Designing a nanobody against methylglyoxal synthase

The starting design is a 121-residue nanobody that sits with its three binding loops, CDR1, CDR2 and CDR3, against a helical surface of methylglyoxal synthase. Nothing here has been tested at the bench: every structure and every change in binding is a computed prediction.

Target sequence: MKIALIAHDKKKDDMVSFAYAYKPIFEQHELFATGTTGLRVMEATGLAVTRYQSGPLGGDQEIGAMIAKNALDMVIFFRDPLTAQPHEPDVNALLRLCDVYAIPLATNMASAEMLMHALNRGDLDYRKFRK

Starting nanobody: EVQLVESGGGLVQPGGSLRLSCAASGSISGILLMAWYRQAPGKGRELVAGIYMFGLTEYADSVKGRFTISRDNAKNTLYLQMNSLRPEDTAVYYCAFPKYDPEEGKVTEYWGQGTLVTVSS

Residues are numbered sequentially along each chain, not by an antibody scheme. In CDR1, Leu32 lies against the target's Ser17, Phe18, Ala21 and Met109. In CDR2, Tyr52, Phe54 and Leu56 gather around the target's Glu113, which also forms backbone hydrogen bonds with this loop. In CDR3, Pro98 and Val107 meet the target's Tyr20, while Tyr100 hydrogen-bonds to its Arg40. Each round makes one or more substitutions in the nanobody, starting from the best design so far.

1. Will L33Q, Y52R and G105I together let the nanobody engage the target more strongly? No, it is predicted to engage less strongly, and the substitutions are dropped. Beforehand, Leu33 only grazes the target's Ala21, and Gly105 its Ala44, whereas Tyr52 rests against its Ala21, Tyr22, Glu113 and His117. The variant cannot be placed reliably on the target. Trading a well-surrounded ring for a flexible, charged arginine is a plausible cause, but the three changes cannot be separated.

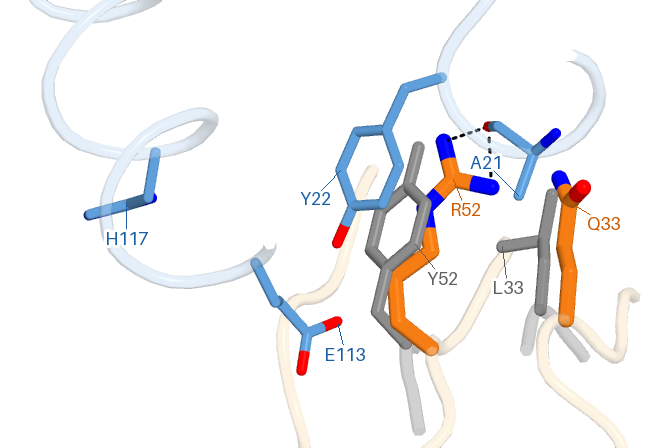
Y52R and L33Q are shown near the target's Ala21, Tyr22, Glu113 and His117, with old side chains in gray, new ones in orange and target residues in blue. Dashes in these pictures mark polar contacts in a single prediction; a bond that most other predictions lack is treated as absent in the text.

2. How would Y52F change the interaction? It would be expected to weaken it, so Tyr52 stays. Phenylalanine keeps the ring that lies among the target's Ala21, Tyr22, Glu113 and His117 and lacks only the hydroxyl, yet the model finds no dependable binding position. The hydroxyl may suit this partly polar site, although no hydrogen bond from it is seen.

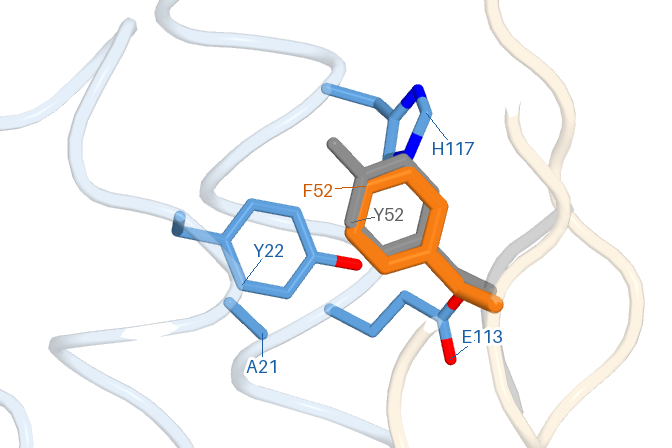
Y52F is shown with the target's Ala21, Tyr22, Glu113 and His117.

3. Does the L32I variant lose or gain affinity? It gains a great deal in the prediction and becomes the best design so far. Ile32 touches the same target residues as the leucine: Ser17, Phe18, Ala21 and Met109. The nanobody's Met53 now also reaches the target's Met109. Isoleucine branches closer to the backbone and may fit this largely nonpolar patch more snugly, but the contacts alone hardly explain so large a gain.

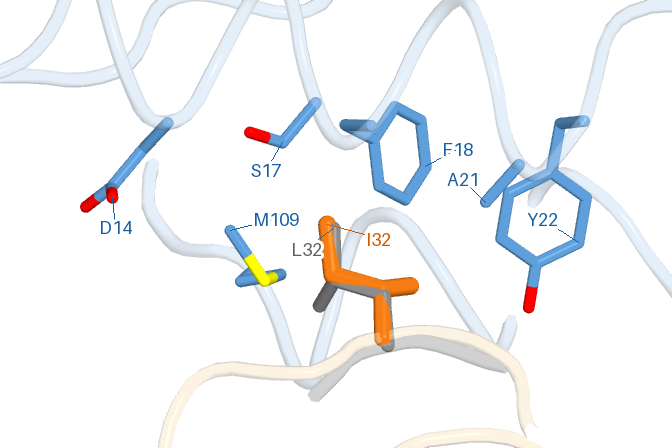
L32I is shown among the target's Asp14, Ser17, Phe18, Ala21, Tyr22 and Met109.

4. After Y52W, does binding go down? Yes, predicted binding falls, and the tyrosine is kept. In the current design Tyr52 touches the target's Tyr22, Glu113 and His117. Tryptophan keeps these neighbors and adds Ala21, so the contacts do not account for the loss. Its larger ring system may fit less comfortably, and like phenylalanine it has no hydroxyl.

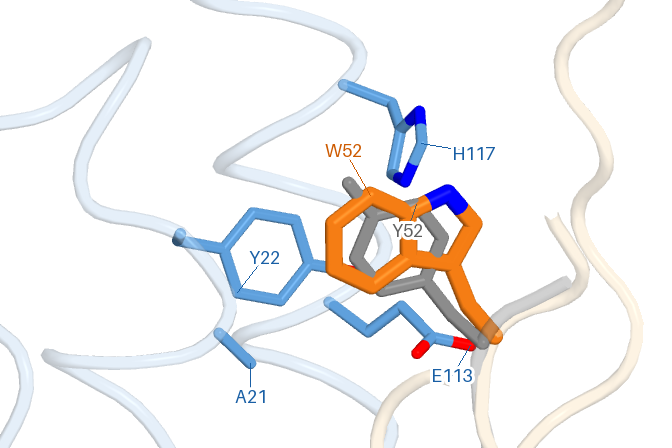
Y52W is shown beside the target's Ala21, Tyr22, Glu113 and His117.

5. In which direction does L33I push binding? Nowhere much: the computed binding stays put, and Leu33 remains. Both side chains lean on the target's Ala21. The same swap that matters so much at position 32 makes little difference next door, perhaps because this small contact asks less of side-chain shape.

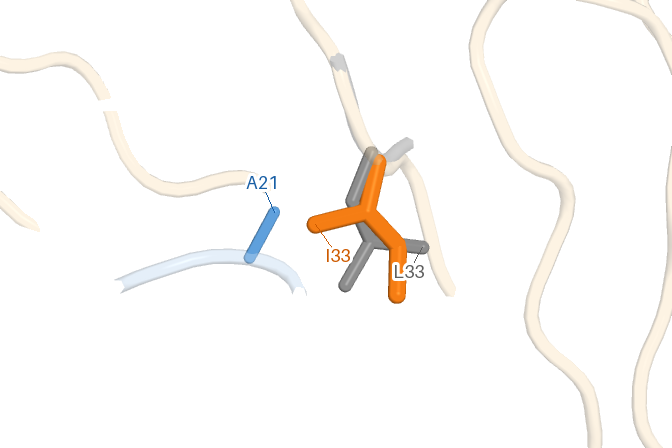
L33I is shown next to the target's Ala21.

6. Will L56I let the nanobody hold the target more tightly? No, the modelled hold is about the same, and the substitution is not kept. Leu56 lies against the target's Glu113 and His117, while isoleucine touches only His117. The side-chain contact with Glu113 seems to be dispensable here.

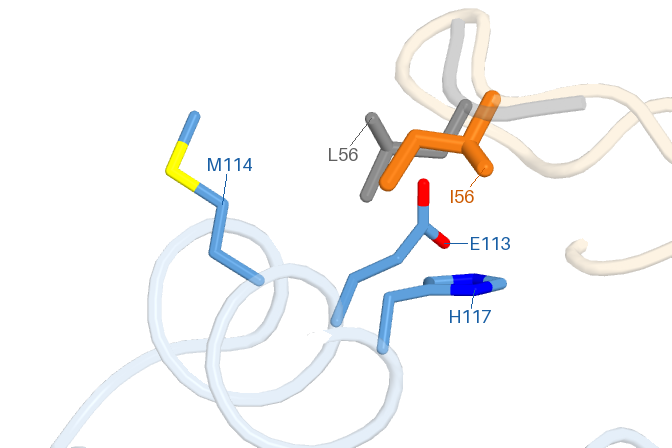
L56I is shown with the target's Glu113, Met114 and His117.

7. What would M53N, F54W and L56N together do to the interaction? They are predicted to weaken it greatly, and none is carried forward. Before the change, Met53 touches the target's Met109, Phe54 covers its Met109, Ala110 and Glu113, and Leu56 meets its Glu113 and His117. Positions 53 and 54 also make backbone hydrogen bonds to that glutamate. The variant has no trustworthy placement. Making two nonpolar side chains polar while enlarging a third may unsettle CDR2, though no single substitution can be blamed.

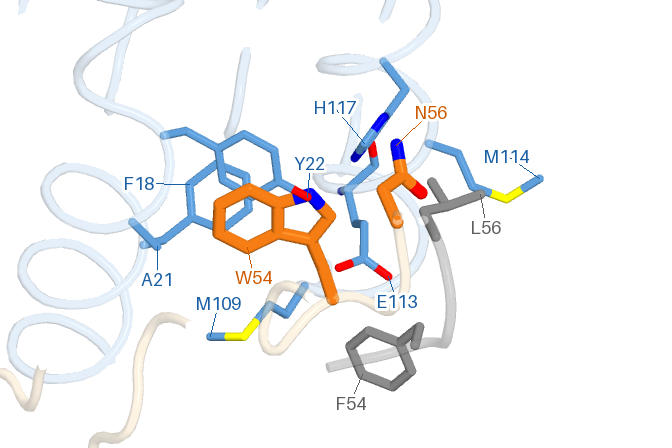
F54W and L56N are shown with the variant laid onto the earlier design's pose, near the target's Phe18, Ala21, Tyr22, Met109, Glu113, Met114 and His117.

8. Is affinity lost or gained with Y52D? The model predicts a large loss, so Tyr52 stays. The tyrosine's contacts with the target's Tyr22, Glu113 and His117 give way to an uncertain binding position. Aspartate is probably too short to stand in for the ring, and it could bring a negative charge near the target's Glu113.

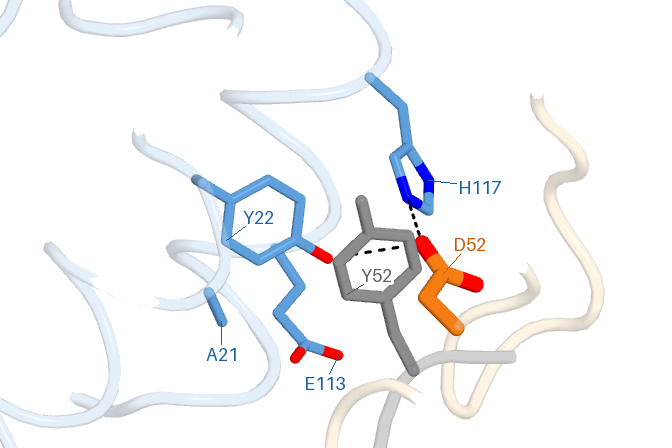
Y52D is shown with the target's Ala21, Tyr22, Glu113 and His117.

9. Does binding drop after L56W? No, it is predicted to rise, and this variant becomes the best design so far. Where leucine touches the target's Glu113 and His117, tryptophan touches Met114 and His117. A broad ring pairs well with methionine and histidine, which may be the benefit. The gain comes even though the nanobody's Tyr52 loses touch with the target's Glu113, and its Met53 with the target's Met109.

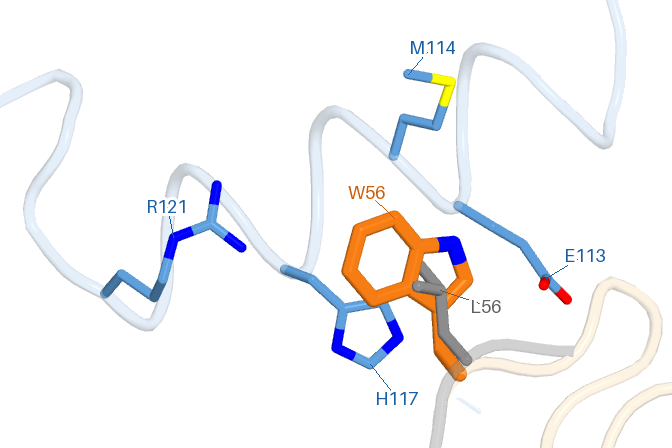
L56W is shown near the target's Glu113, Met114, His117 and Arg121.

10. Which way does F54Y move binding? It stays roughly level in the prediction, so Phe54 remains. Either ring covers the target's Met109, Ala110 and Glu113, and the backbone hydrogen bond to Glu113 persists. The added hydroxyl is accommodated without finding an evident partner.

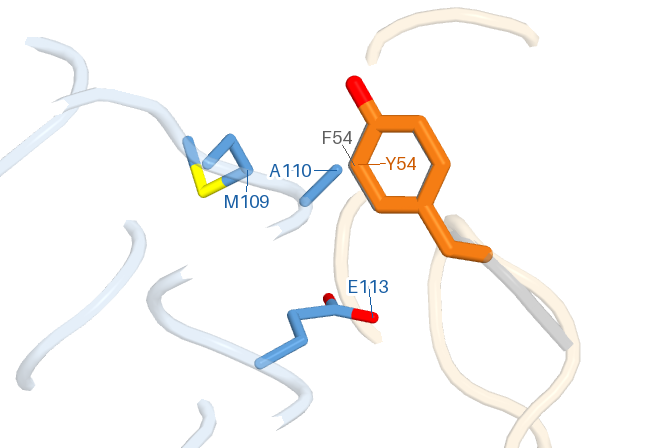
F54Y is shown against the target's Met109, Ala110 and Glu113.

11. Will Y52L give a stronger grip on the target? No, the predicted grip is far weaker, and the substitution is discarded. Tyr52 at this stage rests against the target's Tyr22 and His117, while the leucine variant cannot be positioned with confidence. Nonpolar bulk alone is evidently not enough. Taken with the other replacements here, this suggests that the site prefers tyrosine's particular combination of a flat ring and a polar tip.

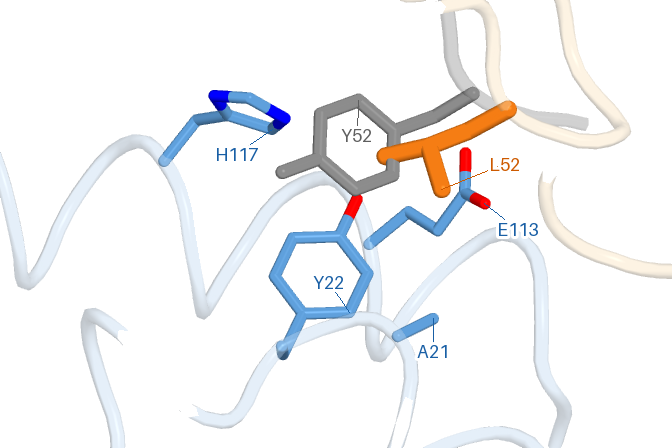
Y52L is shown beside the target's Ala21, Tyr22, Glu113 and His117.

12. How would Y52I, F54R and P98E together alter the interaction? They would be expected to weaken it sharply, and all are dropped. They replace Tyr52 beside the target's Tyr22 and His117, Phe54 over its Met109, Ala110 and Glu113, and Pro98 against its Tyr20. No reliable binding arrangement emerges. Losing Tyr52 might be enough, judging from earlier rounds, but putting charges in place of two nonpolar contacts could also contribute.

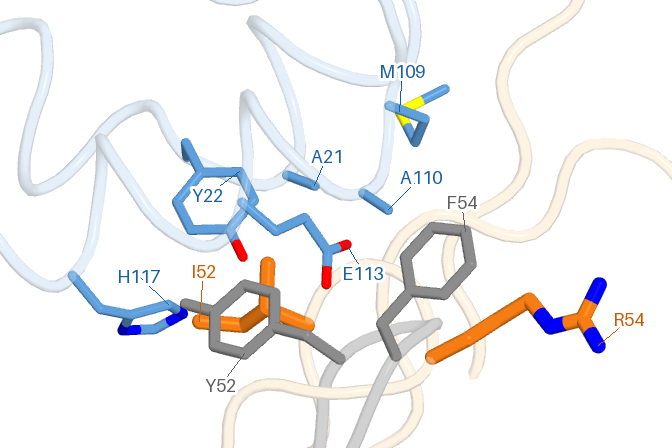
Y52I and F54R are shown with the variant laid onto the earlier design's pose, near the target's Ala21, Tyr22, Met109, Ala110, Glu113 and His117.

13. Does W56D cost affinity or add to it? Neither, by the model's estimate, and Trp56 is retained. Aspartate gives up the target's Met114, keeps His117, and both touches Glu113 and makes a backbone hydrogen bond to it. The nanobody's Gly55 also hydrogen-bonds to that glutamate through its backbone, and Tyr52 touches it again. These gains may offset the lost ring and the closeness of two negative charges. Position 56 thus seems to allow quite different ways of meeting the target.

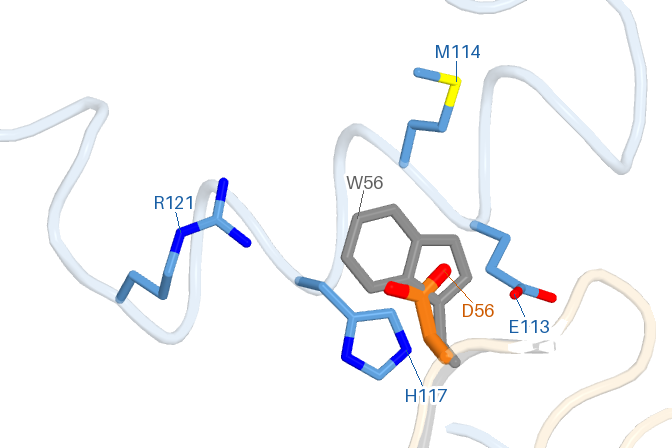
W56D is shown with the target's Glu113, Met114, His117 and Arg121.

14. With F54Y, D101Y and V107I together, does binding go down? No, the computed binding goes up, and all three enter the best design so far. Tyr54 keeps the phenylalanine's contacts with the target's Met109, Ala110 and Glu113. Position 101 has no lasting contact with the target as either aspartate or tyrosine. Ile107, a little larger than valine, keeps the target's Tyr20 and also reaches its Ala44, while the nanobody's Glu109 now lies against Tyr20 too. Since F54Y alone changes little in round 10, the gain probably involves the CDR3 substitutions, but neither is tested by itself.

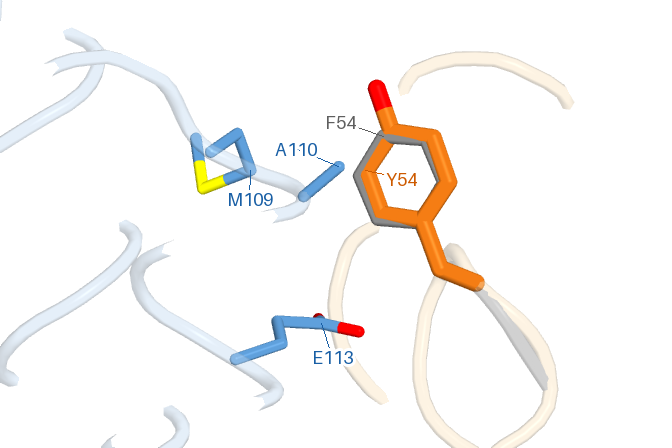
F54Y is shown with the target's Met109, Ala110 and Glu113.

15. In which direction does Y54N shift binding? Steeply downward in the prediction, so Tyr54 stays. Asparagine still touches the target's Glu113 but no longer covers Met109 or Ala110, and the backbone hydrogen bonds from the nanobody's positions 53 and 54 to Glu113 both disappear. A phenylalanine or tyrosine ring probably does two jobs here, covering a nonpolar patch and holding the loop where its backbone can reach the glutamate.

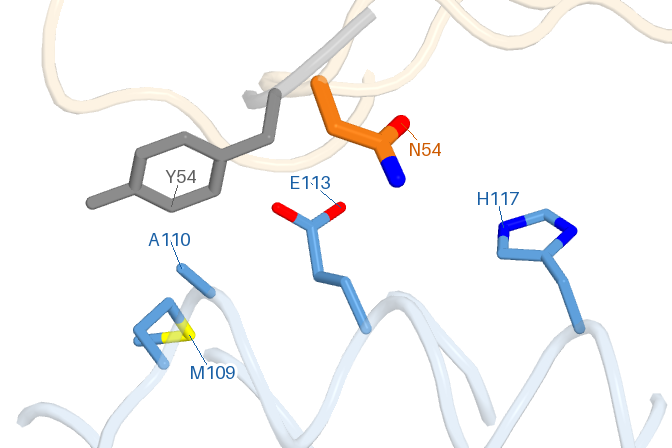
Y54N is shown near the target's Met109, Ala110, Glu113 and His117.

16. Will Y54H, P98M and Y100H together let the nanobody engage more strongly? No, it is predicted to engage far less strongly, and the substitutions are not kept. Beforehand, Tyr54 covers the target's Met109, Ala110 and Glu113, Pro98 meets its Tyr20, and Tyr100 lies along its Asp13, Val16 and Ala44 while hydrogen-bonding to Arg40. The variant's position on the target is unresolved. Histidine is smaller and more polar than tyrosine, and losing proline may loosen CDR3, but each change's share is unknown.

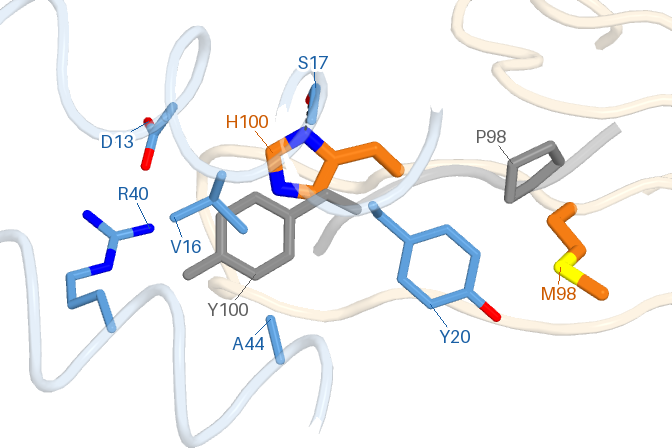
Y100H and P98M are shown near the target's Asp13, Val16, Ser17, Tyr20, Arg40 and Ala44.

The best design overall comes from round 14 and carries L32I, F54Y, L56W, D101Y and V107I. It is predicted to bind far better than the starting design, with a confidently modelled interface.

Final nanobody: EVQLVESGGGLVQPGGSLRLSCAASGSISGIILMAWYRQAPGKGRELVAGIYMYGWTEYADSVKGRFTISRDNAKNTLYLQMNSLRPEDTAVYYCAFPKYYPEEGKITEYWGQGTLVTVSS

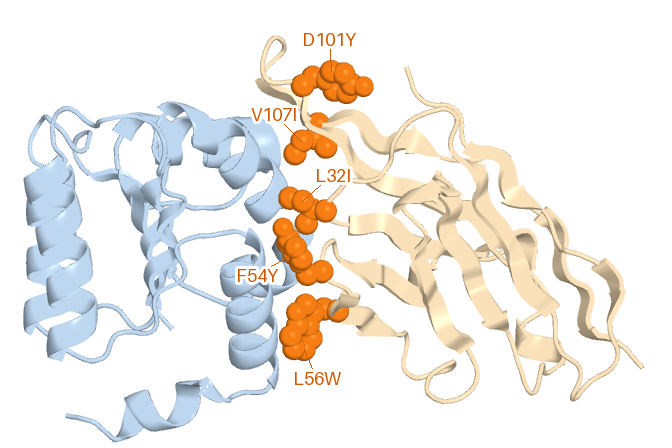
The whole final complex is shown with the target in pale blue, the nanobody in pale orange and the side chains that differ from the start as orange spheres.

What does this target want from a binder? The predictions favor isoleucine over leucine at nanobody position 32, against the target's Ser17, Phe18, Ala21 and Met109. They favor tyrosine at 52, beside the target's Tyr22 and His117, and phenylalanine or tyrosine at 54, over its Met109 and Ala110, with the CDR2 backbone hydrogen-bonded to its Glu113. Position 33 accepts leucine or isoleucine. Position 56, by the target's His117, does better with tryptophan than leucine, though aspartate serves about as well as tryptophan.

In CDR3, the favored design sets Pro98, Ile107 and Glu109 against the target's Tyr20, with Glu109 also hydrogen-bonding to it, and Tyr100 reaches the target's Arg40. The separate worth of these residues is untested. The predictions argue against replacing Tyr52, even with another aromatic residue, against a small polar side chain such as asparagine at 54, and against changing several of the main contact residues at once.